Designing a minibinder against a Microgenomates primase

A phenylalanine sits on a loop of this target, beside strands that carry a methionine, an isoleucine and several lysines. The target is a primase from the Microgenomates group, possibly a single domain of it, and the binder is a 94-residue miniprotein.

Target sequence: MDNQVAEIKSKIDIVSIIGERIDLKKAGRNYKANCPFHGEKTPSFMVSPELQIFKCFGCSESGDAFSFLEKYEGMDFPEALKYLADFIITFF

Starting binder: DKSPVDRVVEALENAKGVDEELAKAFAVVIKLAFGGKVSENDLRKALEKIAEYPDEDLEMFIDLLASENEDFKEVLKEFGSPEGMVEYIKRLAQ

Modelled complex:
């Protein structure tokens, strides 16, 4: 279990996971979007490919790909784990 | 007209949709960096606010600001990179 989570994290790309669901635009070495978790229309949601995290500078929501799926899709952890494991198989 | 630095400072002082206190803290530091007058109390408060964030968060915030404001993007060039601006700020805090 613990090694499986670490392996998945080393192989996933949070930009790909989030980018399938919301429109990400380049912002320097990062990506920006309007935050999917609060109702603002200005870009405040940032995704870091280097750090493999997201952070909103409007509402302070942040996390990794698992957190994003849990918050955005309403998955529990086992569902997010299965989804990401299957995602890796599809892309590799 | 106003310089790019003056426009950036004004935009940050009036920022909405982001952490307003963090944006104002950046306004203070940028004003100082380009020769503006900043009180010691304002500088102390700005540096304290910025210190609440890890460097990586500050660099992401800088990328956001530069992507949303062309004057900020020009100002950022004087620091070389988001990392360069963060380094400048950390030296002010020492």
């Amino acid at each position: 279990m613990d090694n499986q989570v670490a392996e998945i994290k080393s192989k996933i790309d949070i930009v790909s996971i989030i980018g399938e669901r919301i429109d990400l635009k380049k912002a320097g070495r990062n990506y920006k979007a309007n935050c999917p978790f609060h109702g603002e229309k200005t870009p405040s949601f940032m995704v870091s490919p280097e750090l493999q995290i997201f952070k909103c500078f409007g509402c302070s929501e942040s996390g990794d790909a698992f957190s994003f799926l849990e918050k955005y899709e309403g998955m529990d952890f086992p569902e997010a784990l299965k989804y990401l494991a299957d995602f890796i198989i599809t892309f590799f | 007209d106003k310089s790019p630095v003056d426009r950036v400072v004004e935009a940050l002082e009036n920022a909405k949709g982001v952490d307003e206190e963090l944006a104002k803290a950046f306004a203070v530091v940028i004003k100082l960096a380009f020769g503006g007058k900043v009180s010691e109390n304002d500088l102390r408060k700005a540096l304290e606010k910025i210190a609440e964030y890890p460097d990586e968060d500050l660099e992401m915030f800088i990328d956001l600001l530069a992507s949303e404001n062309e004057d900020f993007k020009e100002v950022l060039k004087e620091f070389g990179s988001p990392e360069g601006m963060v380094e400048y700020i950390k030296r002010l805090a020492q």

That phenylalanine is the target's Phe57. The starting binder meets the site mostly through helix 4, laying Met60, Phe61 and Leu64 against the ring, while its Asp63, Ser67 and Glu68 make polar contacts around the target's Arg29, Asn30 and Lys32.

All structures and effects described here are a model's predictions, plausible but untested by experiment. Each variant is made from, and compared with, the best design so far, called the reference.

1. M60A+F61M is predicted to bind far worse than the starting design. Binder Met60 normally lies against the target's Met46, Ser48 and Phe57, and binder Phe61 also meets that ring. The variant cannot be placed reliably on the target. Alanine probably leaves a hydrophobic gap, though either swap could contribute.

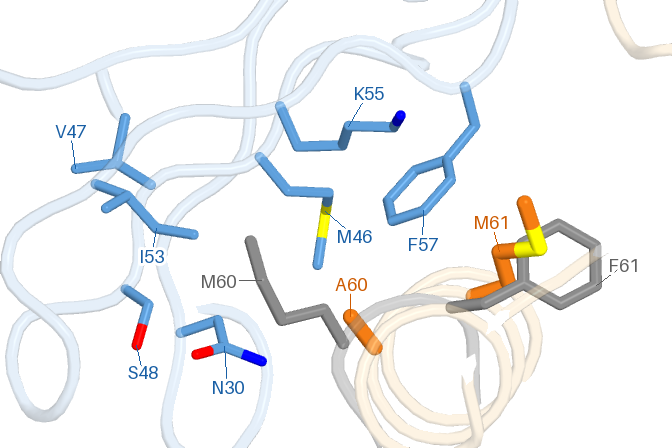
M60A+F61M near target Met46, Ser48 and Phe57, with old side chains in gray, new ones in orange and target residues in blue. Only one of the repeated predictions is pictured each time, with dashes for its possible hydrogen bonds; the description keeps to bonds found in a majority of the models.

2. With D19M+D63E, predicted binding is much worse. Binder residue 19 trades a backbone hydrogen bond with target Phe57 for packing against Ser44 and Phe57, and binder Val18 settles against target Gly58. Binder Glu63 keeps the hydrogen bond to target Arg29's backbone and adds a salt bridge, but loses aspartate's contacts with target Ala27 and Asn30. The gains apparently fail to cover the losses.

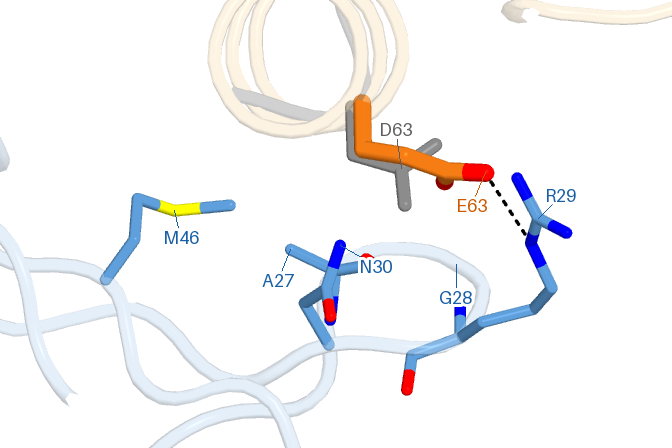
D63E beside the target's Ala27, Arg29 and Asn30.

3. F61H+E68D is expected to bind far worse. In the reference, binder Phe61 touches target Phe57, while binder Glu68 pairs with target Lys32 and rests on Pro43. Histidine is more polar than phenylalanine and aspartate is shorter than glutamate, so both spots may suffer, but the model offers no dependable complex to check.

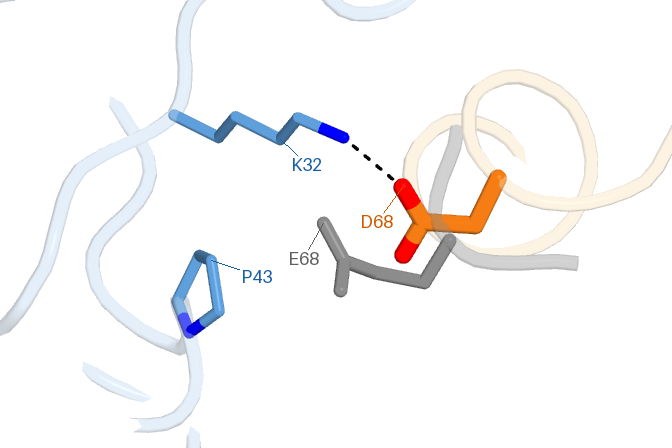
E68D with the target's Lys32 and Pro43.

4. For V18N+M60Y+F61W+D63Y, the prediction is far worse binding. Binder Val18 only grazes target Phe57 and Gly58, but the other swaps put larger aromatic side chains where helix 4 already meets the target. Crowding is a reasonable guess, although no convincing bound arrangement emerges and no single swap can be blamed.

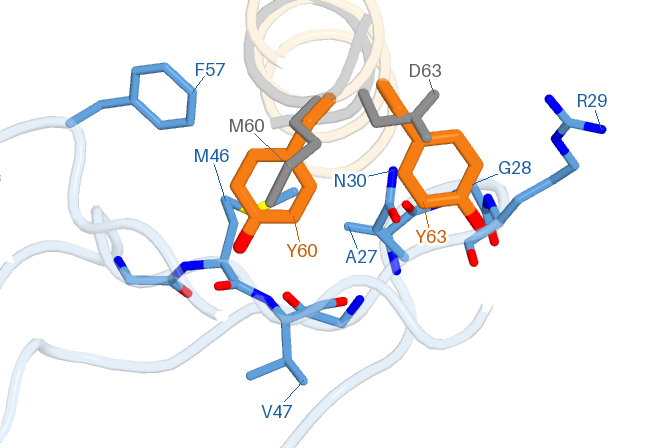
M60Y and D63Y, overlaid on the reference's pose, near target Arg29, Asn30, Met46 and Phe57.

5. D63T+E68A is also predicted to bind much worse. Alanine cannot replace binder Glu68's salt bridge to target Lys32, and threonine may not reproduce Asp63's hydrogen bonds to target Arg29 and Asn30. The binder's position becomes uncertain, suggesting that these polar contacts help to locate the helix.

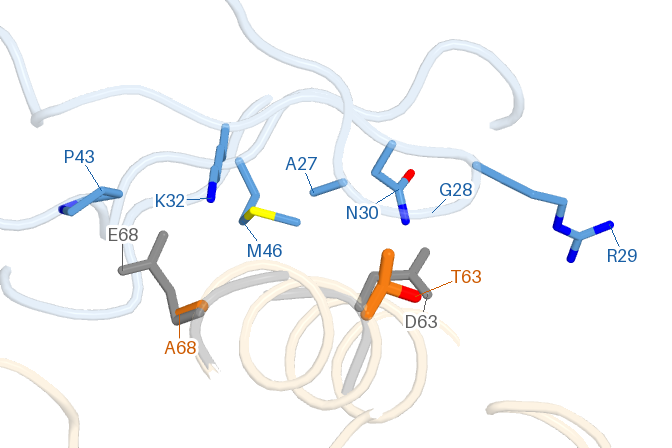
D63T+E68A, overlaid on the reference's pose, with target Arg29, Asn30, Lys32 and Pro43.

6. The single swap L64F makes predicted binding far worse. Binder Leu64 nestles among the target's Lys32, Pro43, Ser44, Met46 and Phe57. Phenylalanine reaches target Thr42 but loses Lys32 and Phe57. Both side chains are hydrophobic, so this spot seems to select for shape, with a flat ring a poor substitute for branched leucine.

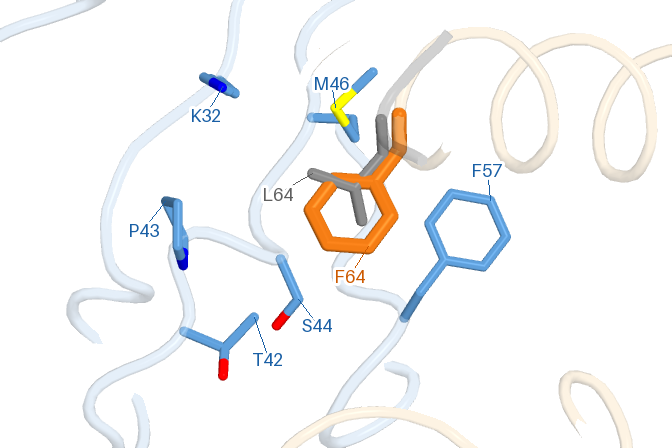
L64F among target Lys32, Thr42, Pro43, Ser44, Met46 and Phe57.

7. D19M+L64Q is modelled as binding far worse. Glutamine brings a polar amide to the place where binder Leu64 covers target Met46 and Phe57, which is probably costly. The swap at binder Asp19 may also disturb its backbone hydrogen bond to Phe57. Without a trustworthy complex, neither explanation can be confirmed.

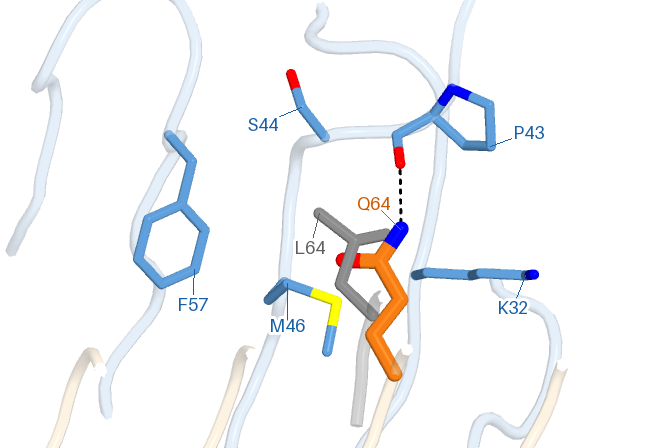
L64Q facing the target's Pro43, Met46 and Phe57.

8. S67H, on its own, is predicted to bind much worse. Binder Ser67 fits against target Ala27 and Lys32, hydrogen bonding to the lysine through both backbone and side chain. With histidine, the model finds no clear way to dock the binder, plausibly because the ring needs more room than this close approach allows.

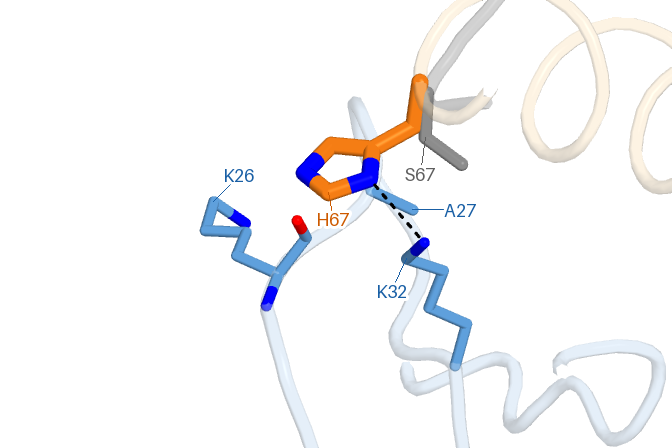
S67H next to target Lys26, Ala27 and Lys32.

9. E83G leaves predicted binding about the same. Binder Glu83, on helix 6, forms a salt bridge with target Arg29, whereas glycine makes no lasting contact. This pairing away from the main helix appears to be worth little, as is common for salt bridges exposed to water. The starting design remains the reference.

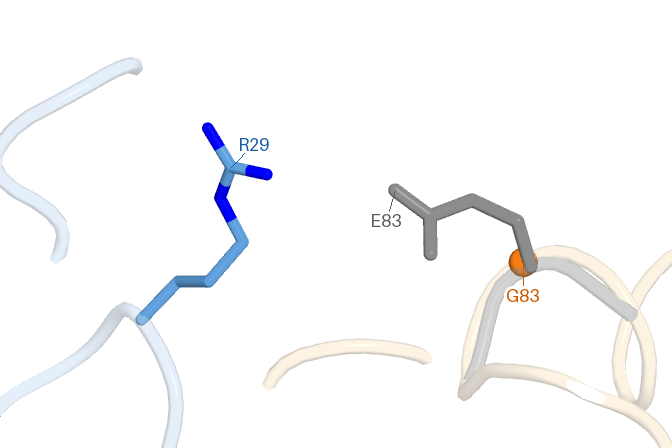
E83G and the target's Arg29.

10. E59M+L64M comes out far worse in predicted binding. Binder Glu59 has no stable contact in this reference, and methionine there only brushes target Arg29. Binder Met64 still reaches target Ser44, Met46 and Phe57 but lets go of Lys32 and Pro43. An unbranched chain may fill leucine's space less well, though the swaps are not separated.

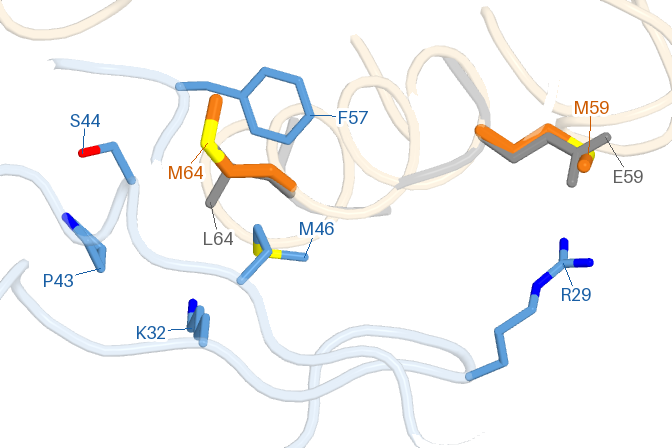
E59M+L64M with target Arg29, Lys32, Pro43, Met46 and Phe57.

11. E56R is predicted to bind better, and the variant becomes the reference. Binder residue 56 leans on target Leu51 both before and after, so the contacts do not explain the gain. One possibility is that a positive charge sits more comfortably near the target's Glu50, at least in this version of the binder.

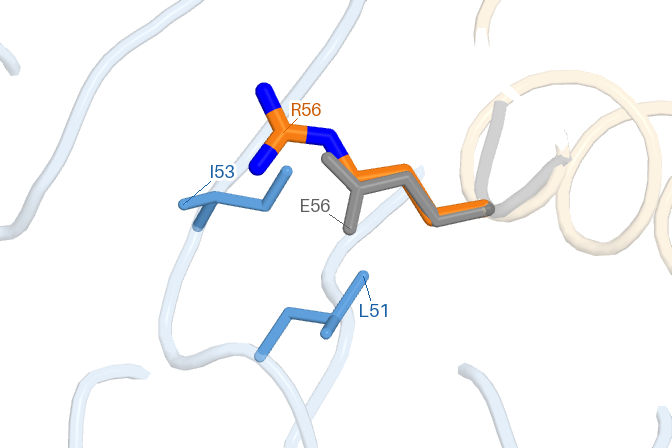
E56R beside target Leu51 and Ile53.

12. Against the new reference, K16D+M60S is expected to bind far worse. Binder Lys16 only skims target Thr42, while Met60 covers target Met46, Ser48 and Phe57. No reliable complex is found. Losing methionine's long nonpolar chain is the likelier cause, echoing variant 1, though here too it comes with another swap.

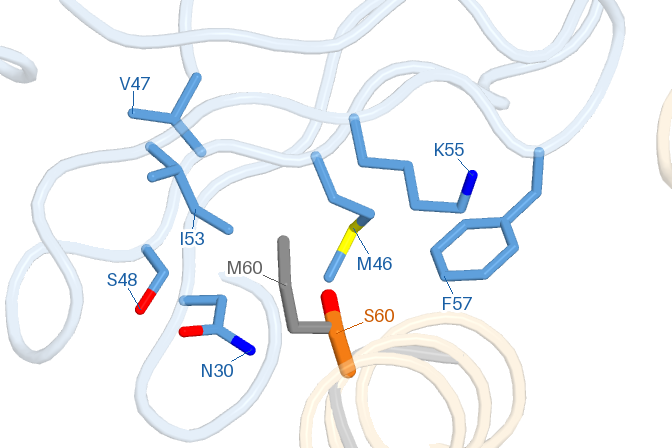
M60S near the target's Met46, Ser48 and Phe57.

13. V18I+Y53L+D57F+F61L gives better predicted binding, and all four swaps are carried forward. Binder residue 57 gives up its salt bridge to target Lys55 and, as phenylalanine, lies against the target's Ile53, Lys55 and Phe57. That target ring also gains firmer contact from binder Ile18, meets Leu53 (the tyrosine rested on target Lys55) and stays in touch with Leu61. A fuller hydrophobic surround may explain the gain, but the credit belongs to the group.

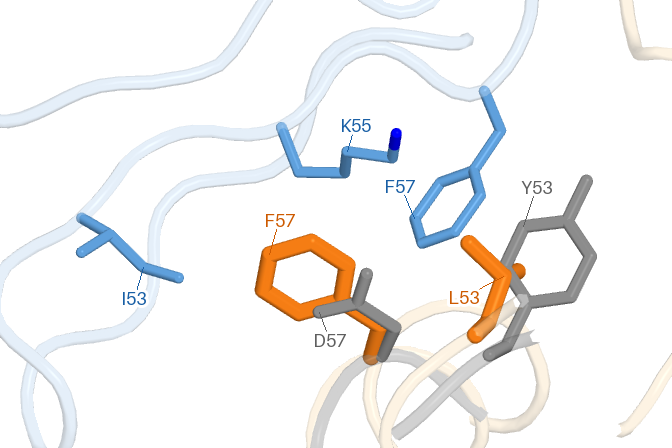
The binder's D57F and Y53L with the target's Ile53, Lys55 and Phe57.

14. R56H+S67D is predicted to bind worse. In the current reference, binder Arg56 forms a salt bridge with target Glu50; histidine keeps only the Leu51 contact. Binder Asp67 still touches target Ala27 and replaces serine's hydrogen bonds to Lys32 with a salt bridge. Elsewhere, target Arg29 loses a salt bridge it had acquired with binder Glu59 and its backbone hydrogen bond with Asp63, and binder Leu64 leaves target Pro43. The helix seems to sit less snugly.

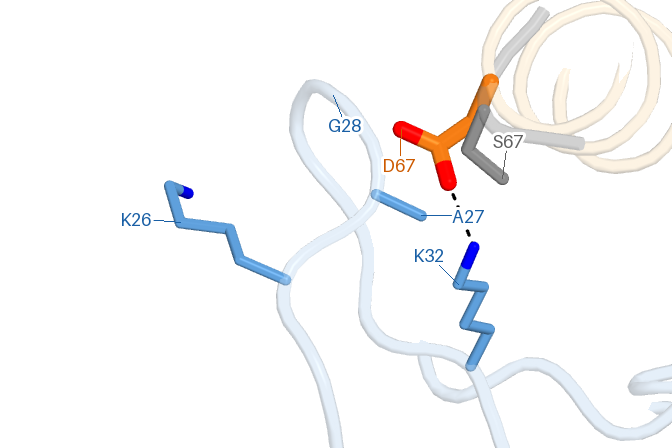
S67D alongside target Ala27, Gly28 and Lys32.

15. With R56E+F57L, the binder is predicted to bind better, making this the new reference. Binder residue 56 returns to glutamate, keeping target Leu51 but losing the bridge to Glu50. Binder Leu57 touches target Lys55 without reaching Ile53 or Phe57. The contacts, which only shrink, do not account for the gain. Leucine may simply fit more easily, and arginine at 56 is evidently not required.

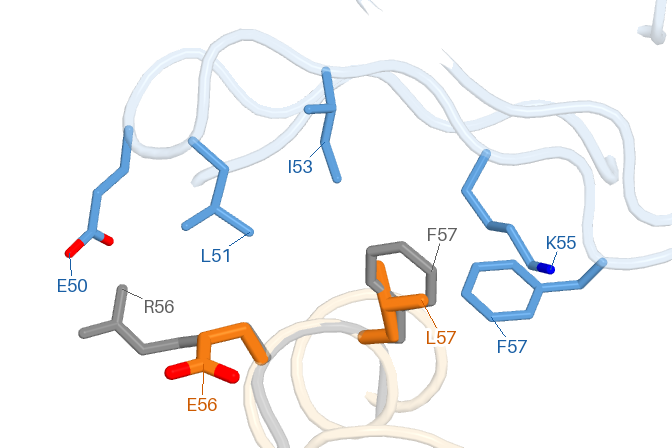
The binder's R56E+F57L near target Glu50, Leu51, Ile53 and Lys55.

16. S67G leads to far worse predicted binding. Glycine makes a backbone hydrogen bond to target Lys32, but binder Ser67's side-chain hydrogen bond and its packing against target Ala27 and Lys32 are gone. Glycine also tends to destabilize helices. Taken with the histidine and aspartate variants, this suggests that the position needs a small, neutral side chain able to hydrogen bond.

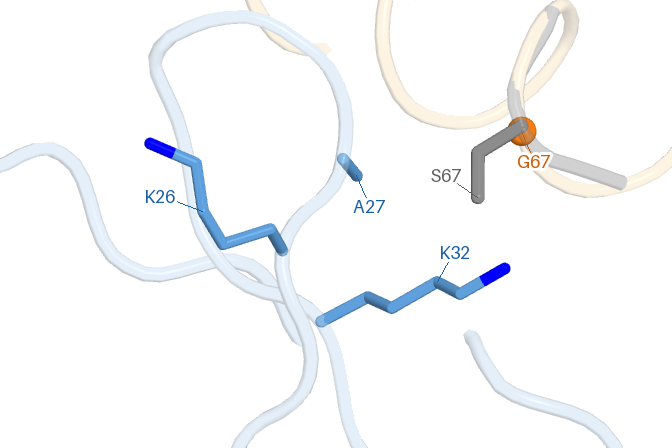
S67G with the target's Lys26, Ala27 and Lys32.

17. I18T+L57F+L61A+E68D is predicted to bind much worse. Binder Thr18 hardly reaches target Phe57, and Ala61 meets it with a much smaller side chain. Binder Asp68 keeps the bridge to target Lys32, but both it and Leu64 lose target Pro43. New contacts, from binder Phe57 to target Ile53 and from binder Leu64 to target Phe57, apparently cannot make up for the thinner packing.

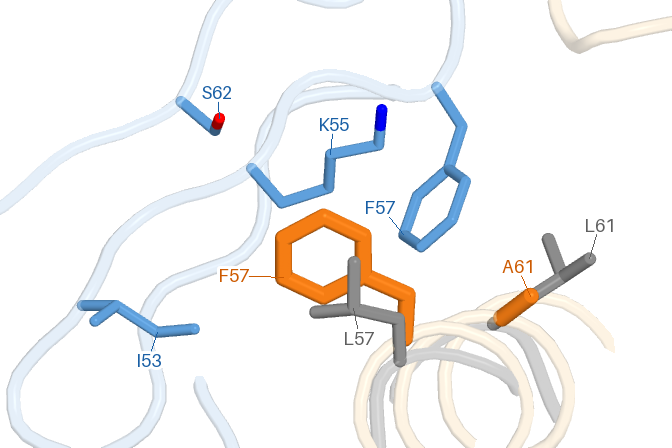
The binder's L57F and L61A near the target's Ile53, Lys55 and Phe57.

The best design overall is variant 15, which is predicted to bind far better than the start and has a confidently modelled interface. Its net change is V18I+Y53L+D57L+F61L, with position 56 back at its original glutamate.

Final binder: DKSPVDRVVEALENAKGIDEELAKAFAVVIKLAFGGKVSENDLRKALEKIAELPDELLEMLIDLLASENEDFKEVLKEFGSPEGMVEYIKRLAQ

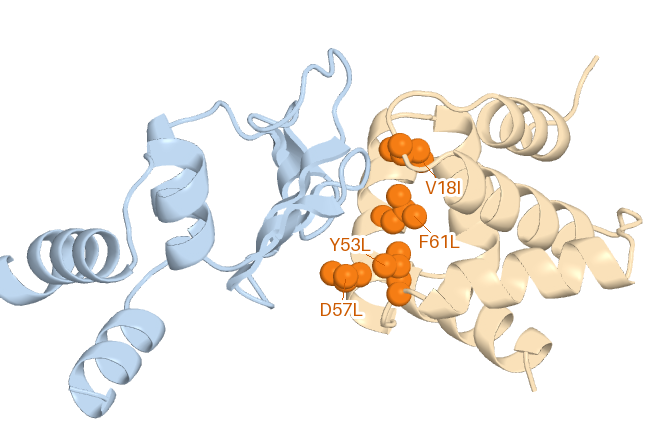
The whole final complex, with the target in pale blue, the binder in pale orange and side chains that differ from the start as orange spheres.

For this target, the predictions favor a helix with a hydrophobic center and closely fitted polar contacts beside it. In the center, binder Met60 spans the target's Met46, Ser48, Ile53 and Phe57, while binder Leu64 fits among target Lys32, Pro43, Ser44 and Met46. Around them, medium-sized aliphatic side chains do best as a set: binder Ile18 and Leu61 against target Phe57, binder Leu57 against target Lys55, and leucine at binder position 53.

On the polar side, the predictions favor binder Asp63 for hydrogen bonds to target Asn30 and the Arg29 backbone, and binder Ser67 and Glu68 for holding target Lys32. The best design also keeps binder Asp19's backbone hydrogen bond to target Phe57. There is more freedom at the binder's edges, where Glu83 appears dispensable and position 56 can carry either charge, depending on its neighbors.

The clearest things to avoid, each shown by a single swap, are phenylalanine at binder position 64 and histidine or glycine at 67. Combined swaps also argue, less directly, against shrinking Met60, replacing Asp63, shortening Glu68, or putting small or polar residues at 18 and 61. A new salt bridge is no guarantee of better predicted binding, especially when existing packing and hydrogen bonds are lost along with it.